Designing a nanobody against a bacterial polymer-forming cytoskeletal protein

An arginine on a loop was the most distinctive residue of the site, offering both a charged tip for hydrogen bonds and a long hydrocarbon stem for packing. It belonged to the target, a bacterial polymer-forming cytoskeletal protein, or possibly one domain of it.

Target sequence: MRARRDRVQGTVFVRPGSALVASGVRVIGNVQAENAARVDVVEGSRVGGSIQVKQGGRARVTGSTVVGDIQYDANRQALRADRNQVGGSIRIVGNSGGVAVNGSRVDGNLQCKENAPGPTSGGNVVDGNKEDQCARL

Starting nanobody: QVQLQESGGGLVQAGGSLRLSCAASGNIPSLYFVGWYRQAPGKEREFVAGIVRSRTSYADSVKGRFTISRDNAKNTVYLQMNSLKPEDTAVYYCAAFLQGSSGVYWGQGTQVTVSS

Here is the predicted structure of the unmutated complex.
């Protein structure tokens, strides 16, 4: 058994035009980004709340545990949610840069609405419903 | 295997208080993160409060009214809910993850109903 002391943060706010590159982080609350250039939450990061990325550029949530939701709304560049454990839902609405959701376990729903191009998805286990654009994925 | 058991839910009048408990049992390592979540009918489950060691975080809707705390000797996490409002009505779940594990463990939920 090994014990590691990781940095623990409350809610993380990403300022407009800024980037977050988080690897192996521990966030008790939410990750909130509006109009951010880039949001990466990768490499075994753990988020107790939700990851909310709105009206921004690109984002990547990969290889991480999120107890709440992953929410991508109205973003303009490439988005990914890969190989995650998500205790809530993945919601992907109104994005224009392409979205991929792969290899993730989602205890809630996978909802994909008003994205152009439409999302791609594979290898997911969704305990809830796959909804809208993601209903047949 | 980790098991989480919520208790303390019930019916309470607006302005009242309840204390929820999340007790962990089984042959388990120490819990690392414990959080409370709630789901009202027809809505998605939302984060309410979380604790790692002595550090806490709260959703804006409950800040100043709810307090999360931890009794390590009892392997129990509490949610003290004061100044309750009808919009706090929901099933409340606790969830946890362990140090060194990627999995999330959920309790079965306890109903909180706040009448006006």
């Amino acid at each position: 058994m090994r014990a590691r002391r990781d940095r623990v943060q409350g809610t993380v706010f990403v300022r407009p035009g800024s980037a977050l590159v988080a690897s192996g982080v521990r966030v008790i609350g939410n990750v909130q980004a509006e109009n951010a250039a880039r949001v990466d939450v990768v490499e075994g990061s753990r988020v107790g709340g939700s990851i909310q990325v709105k009206q921004g550029g690109r984002a990547r949530v990969t290889g991480s545990t999120v107890v709440g939701d992953i929410q991508y709304d109205a973003n303009r560049q490439a988005l990914r949610a890969d190989r995650n454990q998500v205790g809530g839902s993945i919601r992907i609405v109104g994005n224009s840069g392409g979205v991929a959701v792969n290899g993730s376990r989602v205890d809630g729903n996978l909802q994909c609405k008003e994205n152009a191009p439409g999302p791609t998805s594979g290898g997911n286990v969704v305990d809830g419903n796959k909804e809208d654009q993601c209903a047949r994925l | 295997q980790v098991q989480l058991q919520e208790s303390g839910g019930g019916l309470v009048q607006a302005g009242g208080s309840l204390r929820l408990s999340c007790a962990a049992s089984g042959n388990i390592p120490s819990l690392y993160f414990v959080g409370w979540y709630r789901q009202a009918p027809g809505k998605e489950r939302e984060f309410v409060a979380g604790i790692v060691r002595s550090r806490t975080s709260y959703a804006d809707s409950v800040k100043g009214r709810f307090t999360i705390s931890r009794d390590n000797a009892k392997n129990t996490v509490y949610l003290q809910m004061n100044s309750l409002k009808p919009e706090d009505t929901a099933v409340y779940y606790c969830a946890a993850f362990l140090q060194g594990s990627s999995g999330v463990y959920w309790g079965q939920g306890t109903q909180v109903t706040v009448s006006s």

All structures and binding outcomes here were computed, and none was measured. Numbering runs sequentially along each chain, with no antibody scheme, and residues are the binder's unless labelled as the target's.

At the start, that arginine, target R46, hydrogen-bonded to the backbone of L98 and S101 in CDR3. Y37, F97, V104 and W106 gathered around target V67, while F33, V52 and S57 covered target I28. In the framework, F47 lay over target G29, G48 and G49, and E44 formed a salt bridge with target R91.

1. S57Y+F97Q lowered this binder's predicted affinity sharply. S57 in CDR2 had rested on target I28, and F97 in CDR3 on target R46 and V67, but the variant could not be placed reliably. Tyrosine may have crowded the first spot, or glutamine may have been too polar for the second. The starting design remained the running best.

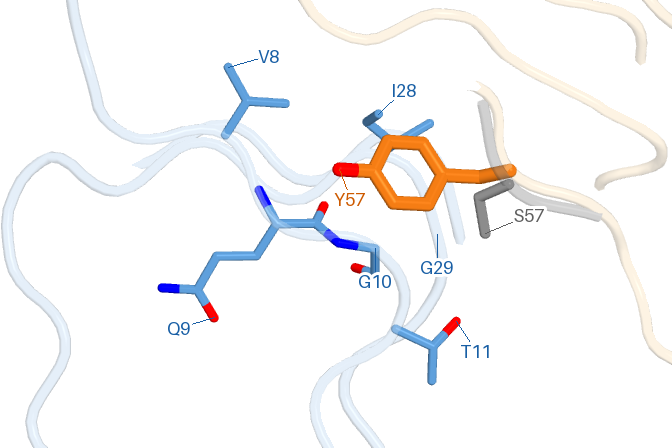
S57Y laid onto the earlier pose, with the old side chain gray, the new one orange and target residues, including G10, T11 and I28, blue. The close-ups each come from a single predicted structure, whose polar contacts are dashed; the text counts only contacts that most of the models share.

2. Against the target, the G103P form was predicted to perform better than the running best. G103 in CDR3 had made no consistent contact, and proline only grazed target Q85. So small a contact explained little, but proline restricts the backbone and may have steadied the loop. G103P was carried forward.

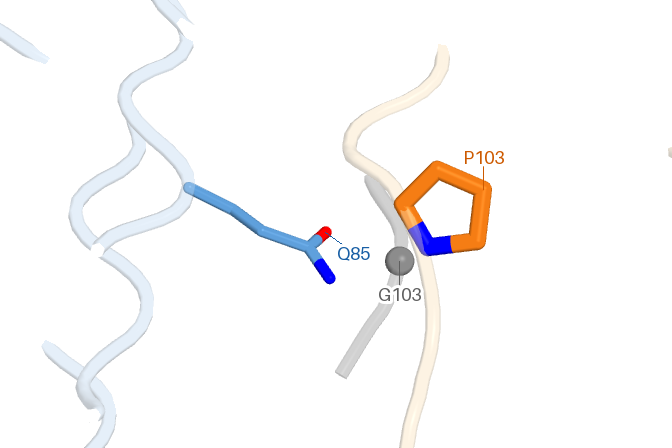
G103P beside target Q85.

3. T56I+V104H made predicted binding far weaker. T56 in CDR2 had only brushed target I28, whereas V104 in CDR3 had sat against target V67 and G87. No dependable arrangement emerged afterwards. A larger, more polar histidine plausibly suited that nonpolar patch poorly, although neither replacement was tested alone.

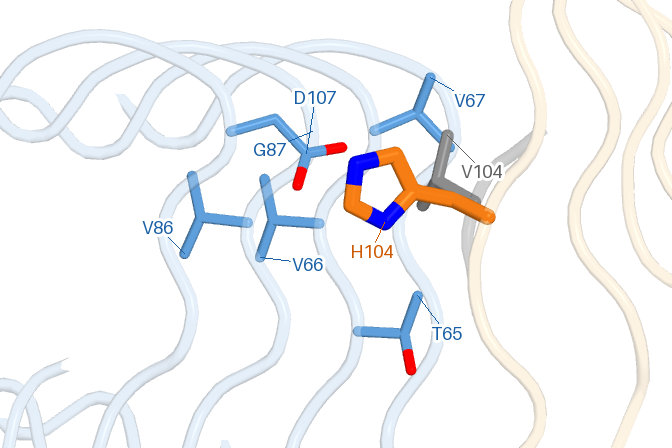
V104H laid onto the earlier pose, near target T65, V67 and G87.

4. The single replacement F97L fell far short of the running best in predicted binding. The phenylalanine ring had spanned target R46 and V67, and with leucine the binder's position became uncertain. Leucine is also hydrophobic, so nonpolar character at this position was apparently not enough in this sequence.

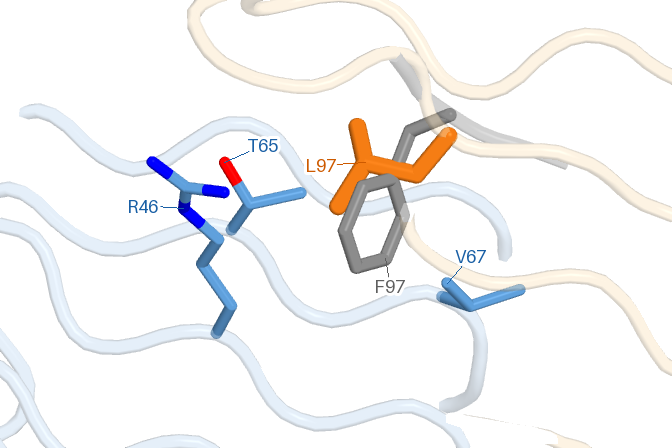
F97L laid onto the earlier pose, near target R46, T65 and V67.

5. Relative to the running best, S57A+Q99D made the modelled interaction much stronger. Alanine kept serine's contacts with target G10 and I28, while aspartate in CDR3 gave up glutamine's faint touch on target R46. Framework R45 gained a hydrogen bond to the backbone of target G87. Removing a hydroxyl beside isoleucine may have helped, as may negative charge near the target's arginines, but the credit could not be divided. Both replacements were kept.

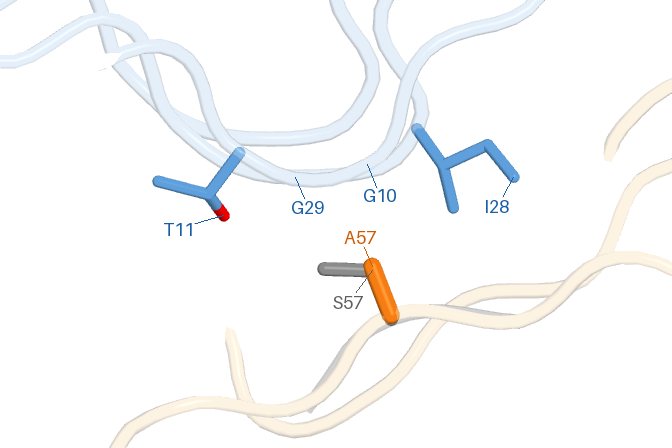
S57A beside target G10, T11, I28 and G29.

6. The G50Q mutation severely compromised predicted affinity. G50 in CDR2 had lain just within reach of target I28, and the variant found no convincing fit. Glycine has no side chain, so its slight contact may have marked a tight space with no room for glutamine.

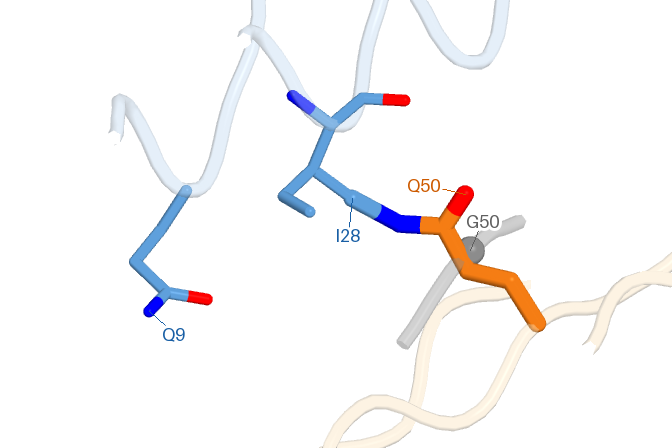
G50Q near target Q9 and I28.

7. Y32D+S102Y lowered this binder's predicted affinity. In CDR1, Y32 had leaned on target R26, and aspartate instead formed salt bridges with target R26 and R46. Position 102 in CDR3 shifted its light contact from target R46 to target T65 and Q85. D99 also paired with target R26, but R53 came near that like charge and G100 lost a backbone hydrogen bond to target R46. The added ion pairs apparently did not repay the costs.

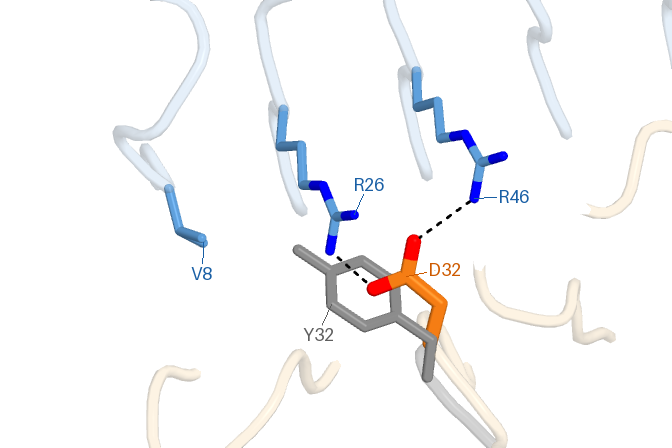
Y32D with target V8, R26 and R46.

8. Against the target, the F33Q form was computed to perform worse than the running best. F33 in CDR1 had covered target I28 and G48. Glutamine exchanged that packing for a hydrogen bond to the backbone of target V27. An amide must shed water to make such a bond, so the exchange probably returned less than the buried ring had.

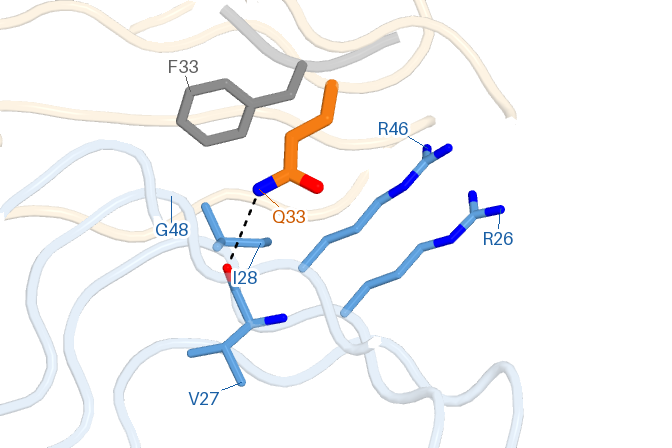
F33Q near target V27, I28 and G48.

9. F33M+T56V made predicted binding weaker. Methionine kept the contact with target I28 but lost target G48, and V104 slipped off target V67. Valine at 56 skimmed target I28 just as threonine had. A flexible chain may have been a poor substitute for a flat ring, though T56V could also have contributed.

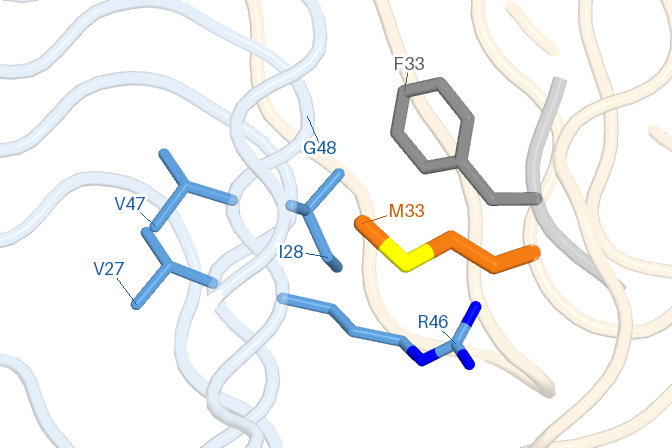
F33M near target I28, R46 and G48.

10. The pair G50A+P103M underperformed the running best by a wide predicted margin. G50 and P103 had made only marginal contacts, with target I28 and Q85 respectively, yet the variant had no trustworthy placement. Either crowding at 50 or the loss of proline's rigidity would agree with earlier variants.

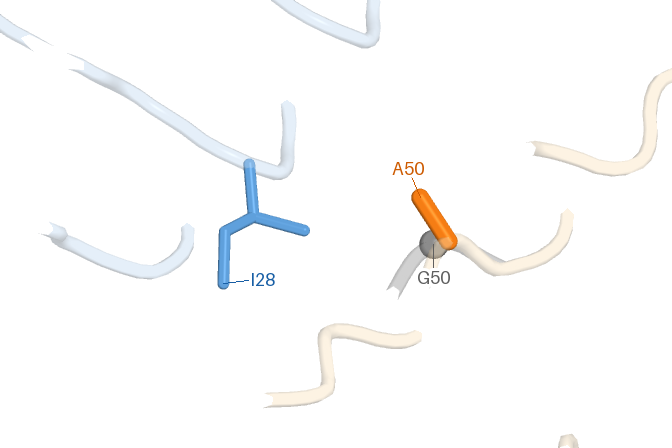
G50A beside target I28.

11. Relative to the running best, F33Y+S102F made the computed interaction weaker. Tyrosine retained the packing on target I28 and G48, hydrogen-bonded to both backbones and reached target V67. F102 settled against target Q85, where serine had merely brushed target R46. These richer contacts did not explain the decline.

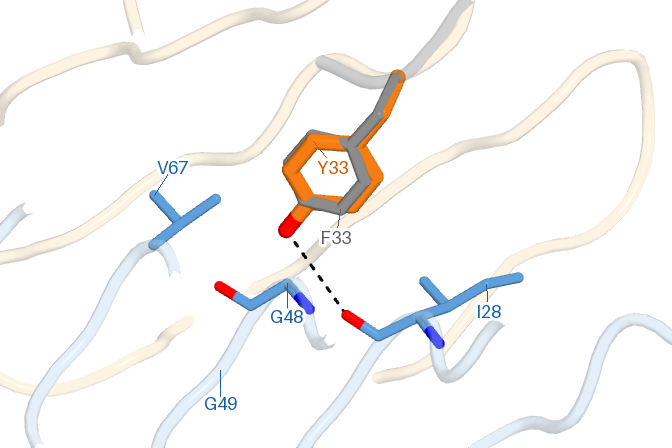
F33Y with target I28, G48, G49 and V67.

12. The V52T+S102A mutations greatly compromised expected affinity. V52 in CDR2 had bridged target V8 and I28, but threonine held only the latter, and alanine at 102 kept serine's faint contact with target R46. F47 lost target I28, while D99 gained a salt bridge to target R26. A hydroxyl in a hydrophobic patch was a plausible cause, though it was not isolated.

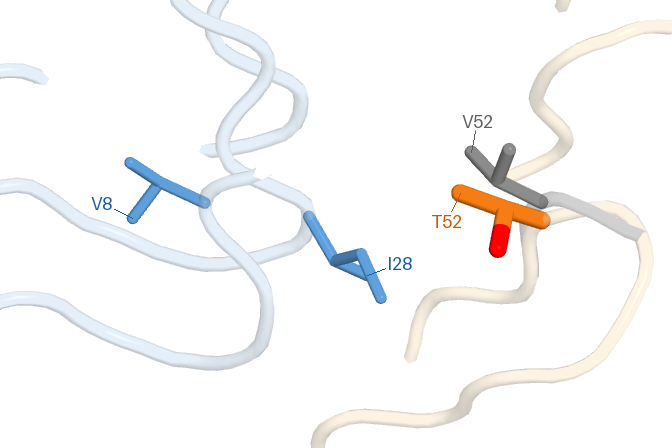
V52T beside target V8 and I28.

13. F97L, tried again, raised this binder's predicted affinity greatly. Leucine kept the ring's contacts with target R46 and V67 and added target T65. Y37 gained packing on target G68 and S102 on target Q85, while F47 and R55 loosened from target I28 and V8 respectively. S101 took over G100's backbone bond to target R46. Only S57A+Q99D distinguished this design from variant 4, so that pair may have secured an arrangement in which leucine fitted well. F97L was carried forward.

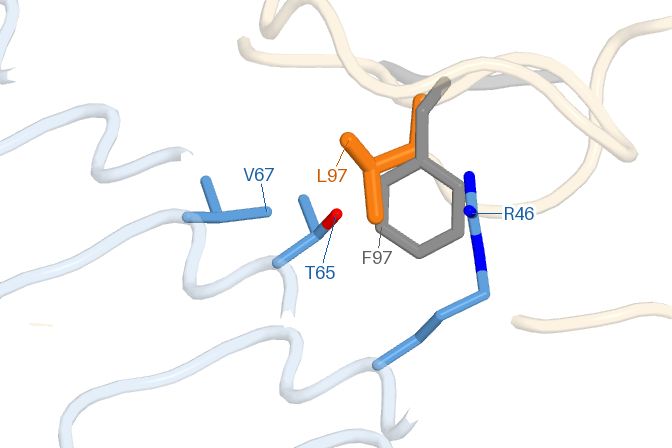
F97L with target R46, T65 and V67.

14. Against the target, the G100W form was predicted to perform worse than the running best. Glycine in CDR3 had scarcely met target R46. Tryptophan lay against target R26 and R46, and the loop's backbone gained hydrogen bonds to target T65 and Q85. However, L98 and S101 both lost their bonds to target R46, suggesting that the bulky ring displaced a more valuable arrangement.

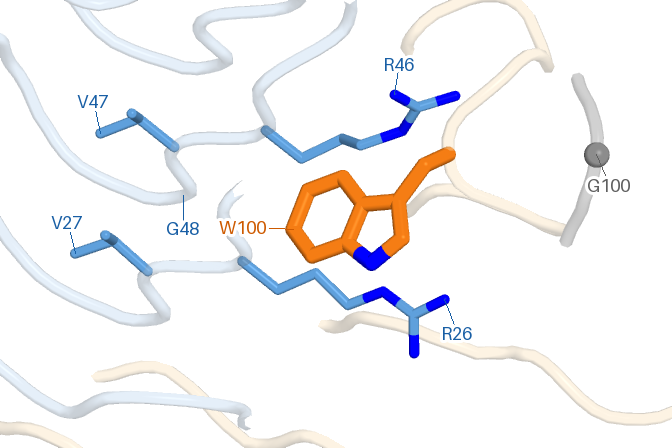
G100W near target R26, R46 and G48, with the old binder laid onto the new pose.

15. S102K made predicted binding essentially no different. Lysine rested on target Q85 as serine had, and its charge found no partner, probably remaining in solvent. The running best kept serine.

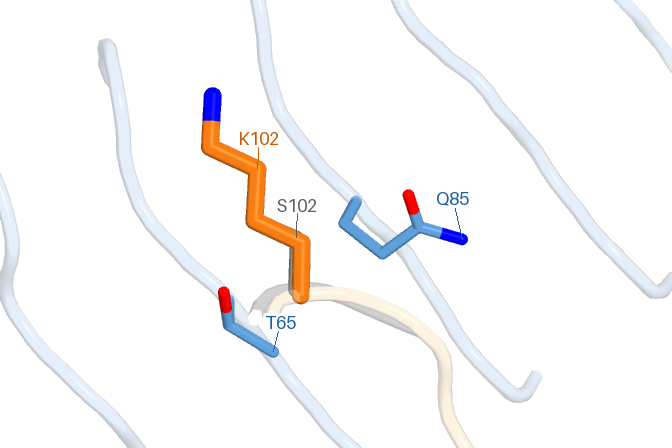
S102K near target T65 and Q85.

16. The replacement G100R roughly matched the running best in predicted binding. Where glycine had grazed target R46, arginine bonded to it through the backbone. S101 lost its own bond to that residue and S102 lost its packing on target Q85, so the changes seemed to balance. Glycine stayed.

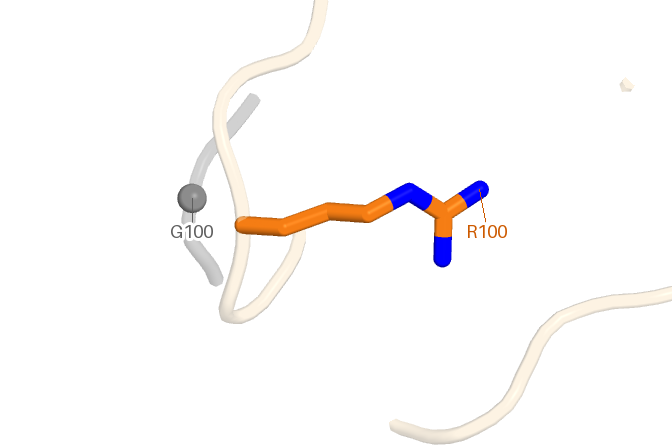
G100R, with no target residue close enough to be drawn.

17. Relative to the running best, L97E made the modelled interaction weaker. Leucine's packing on target R46, T65 and V67 gave way to salt bridges with target R26 and R46. Neighbouring contacts shifted too, with F33 leaving target V67 and Y37 losing its packing on target G68. Charge pairing probably could not offset the lost nonpolar contact and the cost of dehydrating a carboxylate.

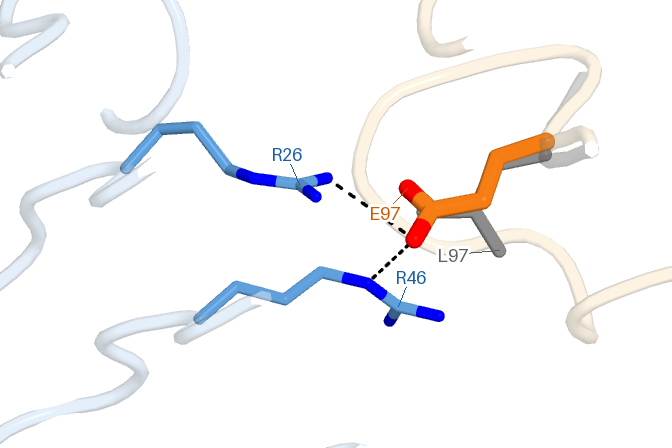
L97E near target R26 and R46, with the old binder laid onto the new pose.

18. The R55L mutation left predicted affinity about the same. In CDR2, arginine had lightly touched target V8 and I28, and leucine sat more fully on the valine. That gain may have been offset in CDR3, where S102 left target Q85 and the backbone bond to target R46 passed from S101 to G100. The replacement was not kept.

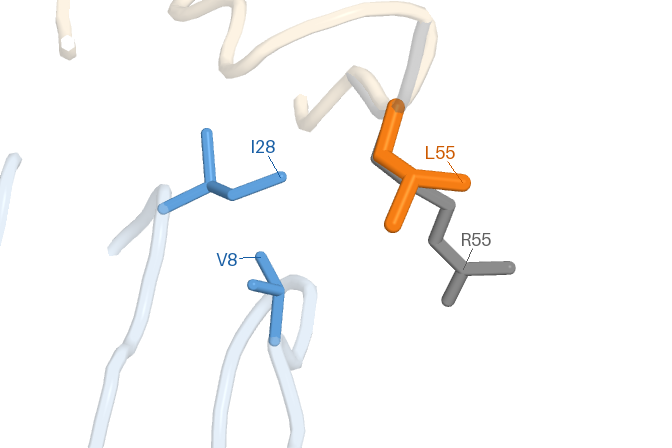
R55L beside target V8 and I28.

The best design overall was variant 13, which carried S57A+F97L+Q99D+G103P. It was predicted to bind far better than the start, with a confidently modelled interface.

Final sequence: QVQLQESGGGLVQAGGSLRLSCAASGNIPSLYFVGWYRQAPGKEREFVAGIVRSRTAYADSVKGRFTISRDNAKNTVYLQMNSLKPEDTAVYYCAALLDGSSPVYWGQGTQVTVSS

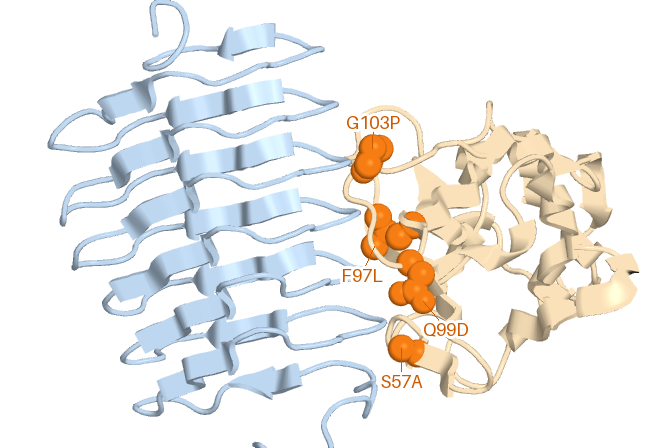
The final complex, with the target pale blue, the binder pale orange and the side chains that differ from the start as orange spheres.

The predictions favored nonpolar cover over two target patches. Around target I28, that meant phenylalanine at 33, valine at 52 and alanine at 57, with glycine left at 50. Around target V67, it meant valine at 104 and leucine at 97, the latter only once S57A+Q99D was present. Framework Y37, F47 and W106 covered the glycine-rich loops, and E44 paired with target R91, although none of these four was varied.

In CDR3, the predictions favored proline at 103 and a backbone free to accept hydrogen bonds from target R46. Lysine at 102 and arginine at 100 were tolerated, as was leucine at 55 in CDR2. The predictions disfavored variants that added a side chain at 50, put tryptophan at 100, or brought polar groups into the packed positions 33, 52, 97 and 104, even when new hydrogen bonds or salt bridges appeared.